Mutations in a minibinder against ribosomal protein bL20

The starting design is a 75-residue minibinder whose two helices lie against a largely helical surface of its target, large ribosomal subunit protein bL20 from Deinococcus radiodurans.

Target sequence: MPRAKTGIVRRRRHKKVLKRAKGFWGSRSKQYRNAFQTLLNAATYEYRDRRNKKRDFRRLWIQRINAGARLHGMNYSTFINGLKRANIDLNRKVLADIAAREPEAFKALVDASRNARQ

Starting design: SEEDEKDKKELQEILGELEEFQKEGQKILNKLQEQLEKAGEEDRERVFRLLITAVRNLVEIAEEKNIVEELLAAM

Co-folded model of the target and the binder:
Amino acid sequence: MPRAKTGIVRRRRHKKVLKRAKGFWGSRSKQYRNAFQTLLNAATYEYRDRRNKKRDFRRLWIQRINAGARLHGMNYSTFINGLKRANIDLNRKVLADIAAREPEAFKALVDASRNARQ
Amino acid sequence: SEEDEKDKKELQEILGELEEFQKEGQKILNKLQEQLEKAGEEDRERVFRLLITAVRNLVEIAEEKNIVEELLAAM
């Protein structure tokens, strides 16, 4: 029965992944704490002297996001839905900016969105 | 088995910590998005760089959560 051997192989692969996850967690946990503390400290400095009224280009932002998502096999709707499932909340202006300026980060967002929908 | 139950408990603790990090990371991401909206030209690039770092951390947390959840479901 080939299906029975598949179950054994899957269990062995899960054990291997489990061992890695447990082995790295202490180090990874410290990485997240340190990274977030650094980001929080940097983010607490406010710049207050700038007043600039920005126009709302929401339709353009959605078009840019859709184009970027389609390069990776998703459309705008499925991409946004998947990000919500992944608990990543980014506004459309920022998403469009990432799509235009940071293709690797945008791809990582698409991958996270895709994985959350599966 | 006793080993499987210990592993399951450890994974549940890791998942709990990942969920806390996700919430913390999202709060920071929200703050950075607000700052980016208000930033002058001299600060805009710096804030954007910080935002990208926060996004990459959140994506990693989401991926690690998926892995841990799959392992728990298989046990």
């Amino acid at each position: 029965m080939p299906r029975a051997k598949t179950g054994i192989v899957r269990r062995r692969r899960h054990k291997k992944v489990l061992k890695r996850a447990k082995g790295f967690w202490g180090s990874r946990s410290k990485q997240y704490r340190n990274a977030f503390q650094t980001l929080l400290n940097a983010a607490t400095y406010e710049y207050r002297d700038r007043r600039n009224k920005k126009r709302d280009f929401r339709r353009l932002w959605i078009q840019r996001i859709n184009a970027g998502a389609r390069l990776h096999g998703m459309n705008y709707s499925t991409f946004i839905n998947g990000l919500k499932r992944a608990n990543i909340d980014l506004n459309r202006k920022v998403l469009a900016d990432i799509a235009a300026r940071e293709p690797e980060a945008f791809k990582a967002l698409v991958d996270a969105s895709r994985n959350a929908r599966q | 088995s006793e080993e499987d139950e210990k592993d399951k408990k450890e994974l549940q603790e890791i998942l709990g910590e990942l969920e806390e990090f996700q919430k913390e990371g999202q709060k920071i991401l929200n703050k950075l998005q607000e700052q980016l909206e208000k930033a002058g030209e001299e600060d805009r690039e710096r804030v954007f760089r910080l935002l990208i770092t926060a996004v990459r951390n959140l994506v990693e947390i989401a991926e690690e959560k998926n892995i841990v959840e799959e392992l728990l479901a298989a046990m």

The binder's Phe21, on helix 1, nestles among target Trp25, Tyr32 and Phe36. On helix 2, its Phe48, Ile52 and Val55 cover a patch that includes target Leu90, Ile98 and Leu109, and acidic side chains on both helices pair with target lysines and arginines. All structures and outcomes here are computed, not measured. Each mutant is made from the best binder so far, called the reference, and compared with it.

Glu17, on helix 1, lies against target Trp25 and hydrogen-bonds to it. With glutamine in place of Glu17, is the mutant predicted to bind less well than the reference?

Result: No, about as well, and the reference stays. Gln17 keeps both interactions, which suggests that they need no negative charge.

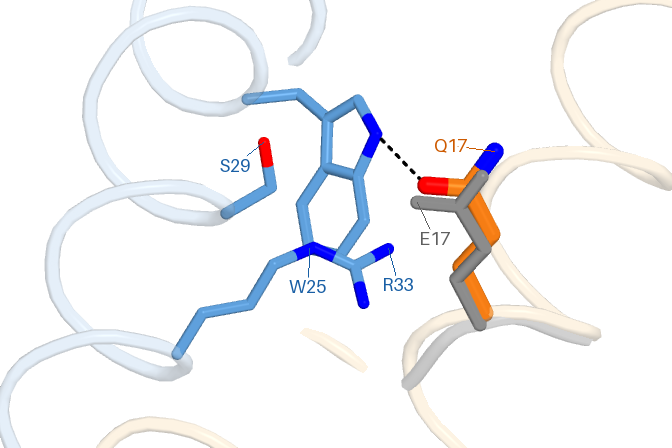
Glutamine in place of Glu17 near target Trp25, Ser29 and Arg33, with the old side chain gray, the new one orange and target residues blue. Each close-up shows one of several predicted models, with close polar atoms joined by dashes; the text counts only contacts that most of the models share.

Lys38, on helix 1, grazes target Arg50, while Asn57, on helix 2, rests on target Phe36. How does predicted binding shift, if at all, with asparagine in place of Lys38 and glutamine in place of Asn57?

Result: It shifts slightly upward, and both mutations enter the reference. Asn38 makes little contact, while Gln57 reaches target Ala35 as well as Phe36. The longer amide may fit better, but neither mutation is tested alone.

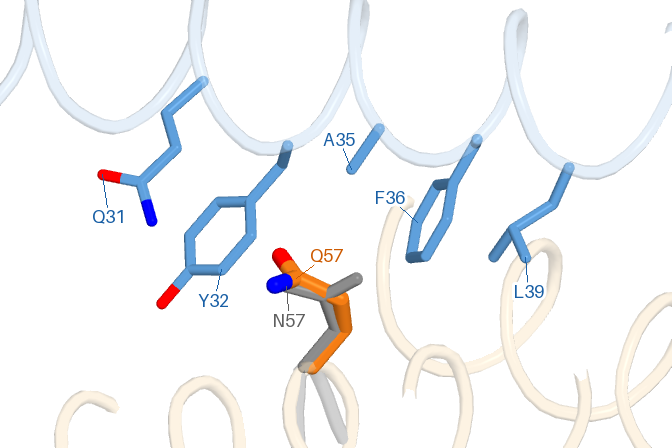
Glutamine in place of Asn57, near target Gln31, Ala35 and Phe36.

Ile61, on helix 2, sits against target Tyr32 and Phe36. Does valine in place of Ile61 help or harm modelled binding?

Result: Neither, really, so isoleucine stays. Valine touches the same rings, and isoleucine's extra carbon appears dispensable.

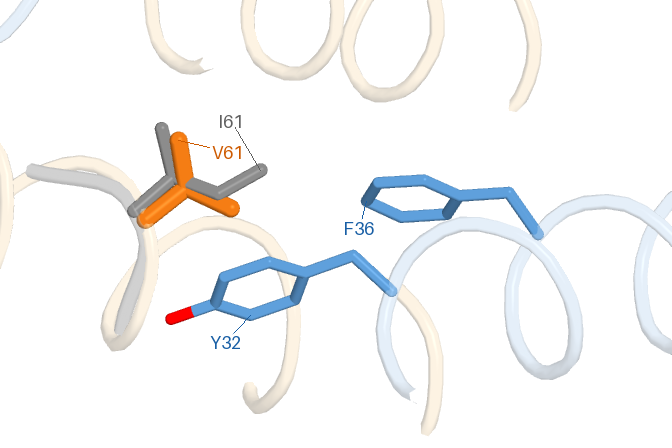
Valine in place of Ile61, beside target Tyr32 and Phe36.

A turn beyond Ile61 and its aromatic contacts, Glu64 forms a salt bridge with target Arg28 and a hydrogen bond with target Tyr32. Is weaker binding expected with valine in place of Ile61 and aspartate in place of Glu64?

Result: No, it is predicted to be much the same, and neither mutation is kept. Asp64 holds both polar contacts despite its shorter reach, and the backbone of Val61 adds a hydrogen bond to target Tyr32.

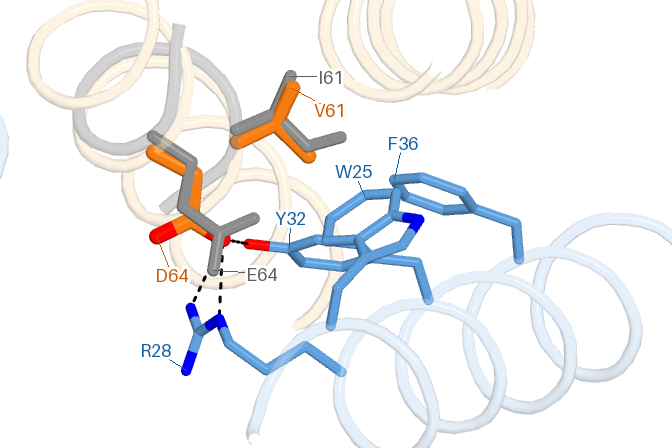
Aspartate in place of Glu64 and valine in place of Ile61, near target Arg28, Tyr32 and Phe36.

Leu58, on helix 2, only brushes target Ile88, and Glu64 still engages target Arg28 and Tyr32. What happens to predicted binding with methionine in place of Leu58 and tyrosine in place of Glu64?

Result: It hardly shifts, and the reference stands. Met58 settles against target Ile88. Tyr64 lies on target Trp25 and Arg28 and hydrogen-bonds to the target backbone at Ala21 and Trp25. These contacts replace the acid's polar ones with no evident net benefit.

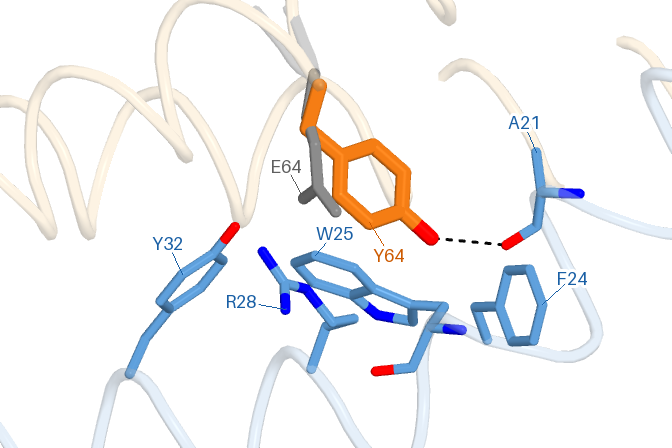
Tyrosine in place of Glu64, near target Ala21, Trp25 and Arg28.

Arg46, on helix 2, hydrogen-bonds to the backbone of target Ala42. Do histidine in place of Arg46 and glycine in place of Glu64, the partner of target Arg28, help or harm computed binding?

Result: Neither, and they are not carried forward. Both new residues make only faint contact, and the hydrogen bonds and salt bridge of the old ones disappear. The contacts do not explain why this costs so little.

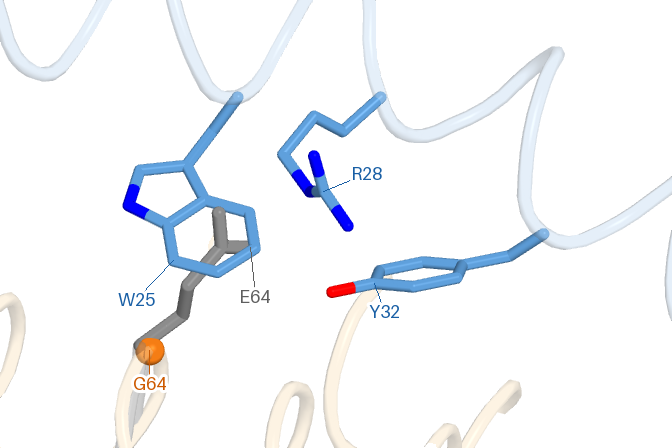
Glycine in place of Glu64, near target Trp25, Arg28 and Tyr32.

Glu63, on helix 2, has no lasting contact with the target. Does asparagine in place of Glu63 weaken predicted binding?

Result: No, the mutant is predicted to bind slightly better and becomes the reference. Asn63 hydrogen-bonds to target Asn115. An amide can both donate and accept hydrogen bonds, which may suit this neutral polar neighbor better than a carboxylate does.

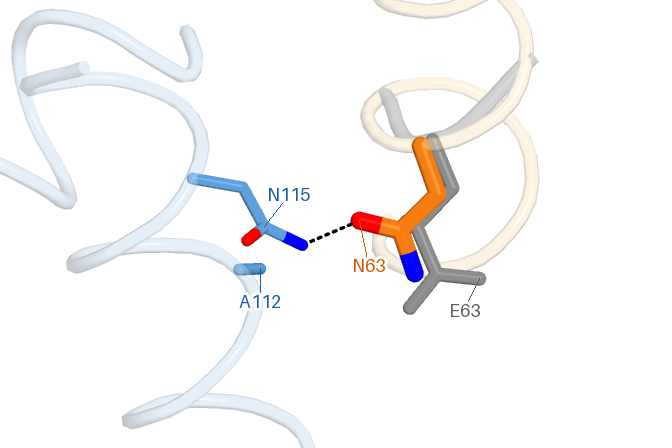
Asparagine in place of Glu63, near target Ala112 and Asn115.

On helix 1, Glu24 leans on target Phe36, and Asn38 skims target Asp49 and Arg51. How does modelled binding shift, if at all, with phenylalanine in place of Glu24 and arginine in place of Asn38?

Result: It stays about level, and neither mutation is kept. Phe24 touches target Leu40 as well as Phe36, and Arg38 meets target Asp49. Added contact alone does not seem to be enough here.

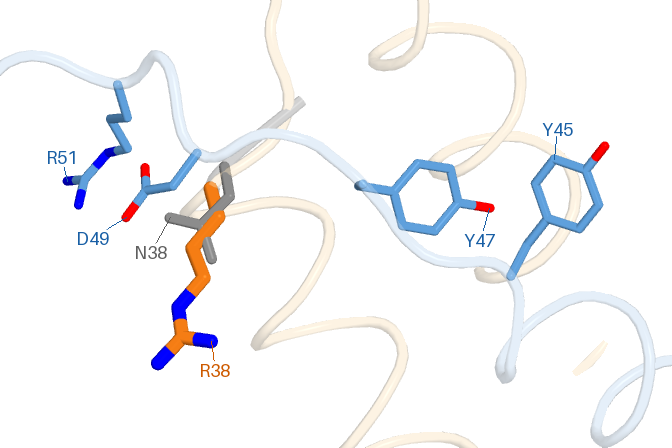
Arginine in place of Asn38, near target Tyr47, Asp49 and Arg51.

Glu37, on helix 1, forms a salt bridge with target Lys54. Is aspartate in place of Glu37 expected to help or harm binding?

Result: Neither, really, so glutamate remains. Asp37 pairs with target Lys93 instead, probably an even exchange.

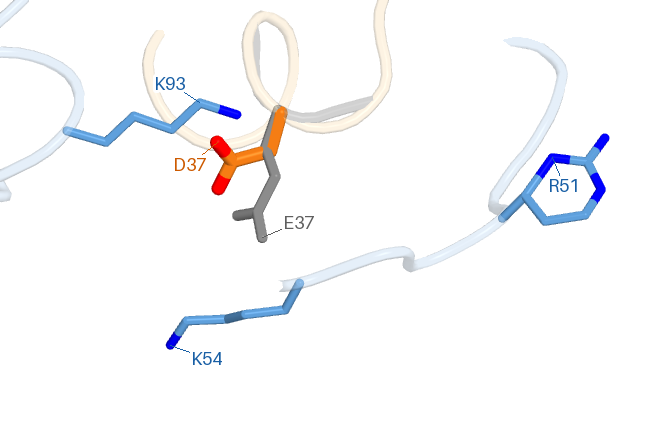
Aspartate in place of Glu37, near target Arg51, Lys54 and Lys93.

Gln33, on helix 1, touches target Leu90 and hydrogen-bonds with target Asn91 and the backbone of Asp89. Glu64 retains its links to target Arg28 and Tyr32. Is a mutant with methionine in place of Gln33 and aspartate in place of Glu64 predicted to bind less well?

Result: No, about equally well, and the reference is unchanged. Met33 trades the hydrogen bonds for nonpolar contact with target Leu90 and Val94, while Asp64 keeps the same partners. Binder Asn63 loses its bond to target Asn115, so that bond may not be essential.

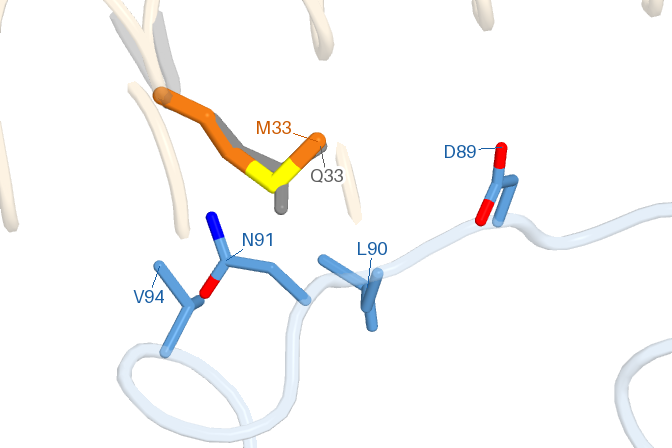
Methionine in place of Gln33, near target Asp89, Leu90, Asn91 and Val94.

Ile14, on helix 1, rests on target Trp25, and Leu50, on helix 2, on target Leu39 and Ala42. Which way, if either, does predicted binding move with methionine in place of Ile14 and glutamine in place of Leu50?

Result: Slightly upward, and both join the reference. Met14 spans target Ala21 and Trp25, Gln50 retains target Leu39, and binder Gln57 and Glu60 gain hydrogen bonds to target Gln31. Methionine's flexible reach or a small adjustment of helix 2 could be responsible, but the two mutations' effects cannot be separated.

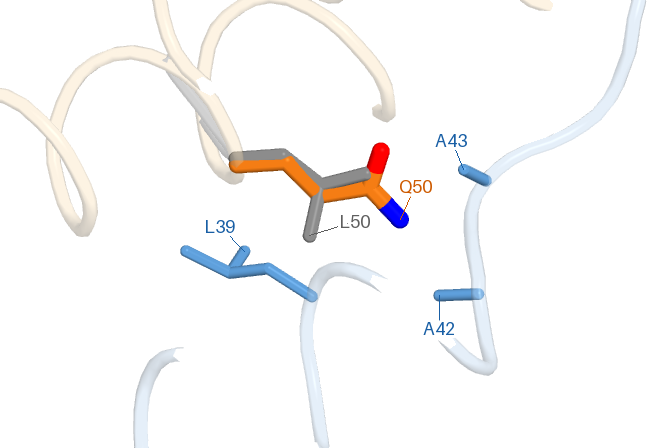
Glutamine in place of Leu50, near target Leu39, Ala42 and Ala43.

Gln50 now touches target Leu39, while Gln57 contacts target Gln31, Ala35 and Phe36. Do glutamate in place of Gln50 and asparagine in place of Gln57 help or harm modelled binding?

Result: Neither, so both glutamines stay. Glu50 still touches target Leu39, and Asn57 keeps only target Phe36. Since the original asparagine returns with no clear cost in this pair, any advantage of glutamine at position 57 is probably small or dependent on its surroundings.

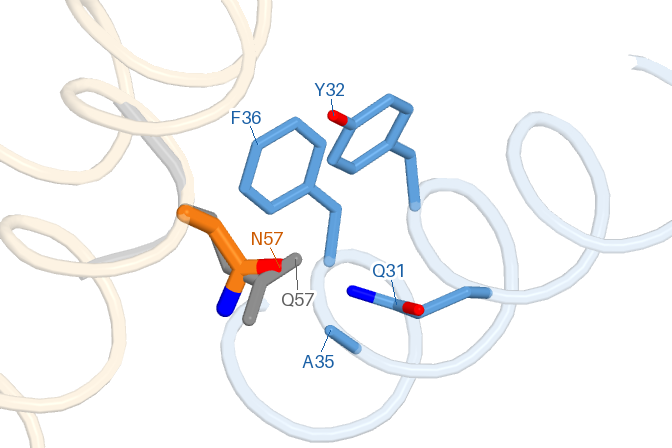
Asparagine in place of Gln57, near target Gln31, Ala35 and Phe36.

On helix 2, Glu64 bonds with target Arg28 and Tyr32, and Asn66 just reaches target Asn115 and Ala116. Does predicted binding fall with aspartate in place of Glu64 and valine in place of Asn66?

Result: No, the prediction improves slightly, and both mutations are kept. Contacts at both positions are essentially unchanged, though elsewhere binder Glu37 gains a salt bridge with target Lys54. Asp64 brings no gain in two earlier pairings, which hints at a role for Val66, but neither is isolated and the local contacts offer no explanation.

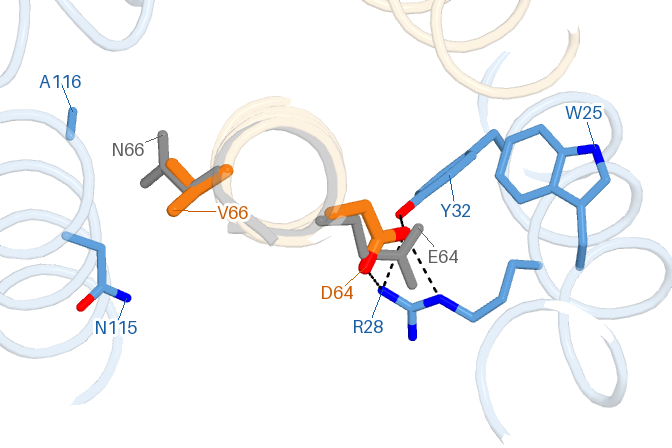
Aspartate in place of Glu64 and valine in place of Asn66, near target Arg28, Tyr32, Asn115 and Ala116.

Gly25, on helix 1, makes glancing contact with target Phe36, and Asp43, on helix 2, has no consistent partner in the reference. Do aspartate in place of Gly25 and asparagine in place of Asp43 help or harm predicted binding?

Result: They harm it, and both are dropped. Asp25 grazes target Leu39, and Asn43 brushes target Tyr47 and Asp49. Meanwhile, binder Phe21 loses its hold on target Trp25, Ser29 and Phe36. A charged side chain one turn from Phe21, facing a nonpolar surface, plausibly disturbs this cluster, although Asn43 may contribute.

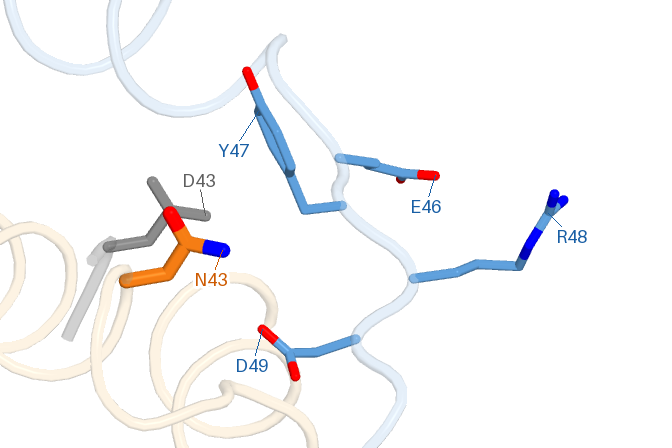
Asparagine in place of Asp43, near target Tyr47, Arg48 and Asp49.

The best design overall carries Met14, Asn38, Gln50, Gln57, Asn63, Asp64 and Val66. Each accepted step is slight, yet this design is predicted to bind far better than the starting one, and its interface is modelled with confidence.

Final design: SEEDEKDKKELQEMLGELEEFQKEGQKILNKLQEQLENAGEEDRERVFRQLITAVRQLVEIANDKVIVEELLAAM

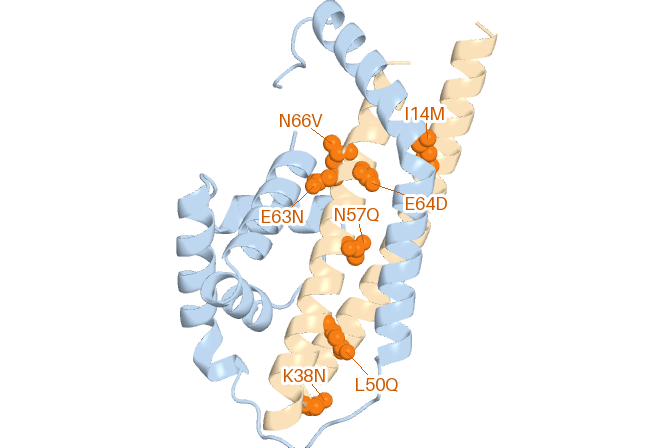
The whole final complex, with the target pale blue, the binder pale orange and side chains that differ from the start shown as orange spheres.

For this target, the predictions favor a binder with a nonpolar contact face and polar edges. Binder Phe21 and Ile61 meet target Tyr32 and Phe36, while binder Met14 and Leu18 join Phe21 on target Trp25. Binder Leu29, Phe48, Ile52, Val55 and Val59 cover the patch around target Leu90, Ile98 and Leu109. Most of these positions are never mutated, so their need for hydrophobic side chains is inferred from the structures.

At the edges, the favored design places acids at binder positions 7, 10, 37, 45, 60 and 64 opposite target lysines and arginines, though position 64 also tolerates tyrosine or glycine in the pairs tried. Asparagine at 63 is the only gain traced to a single mutation. Methionine at 14 with glutamine at 50, asparagine at 38 with glutamine at 57, and aspartate at 64 with valine at 66 are favored as pairs. The predictions do not reliably reward extra contacts, and they argue against unseating binder Phe21, which probably means keeping position 25 small and uncharged.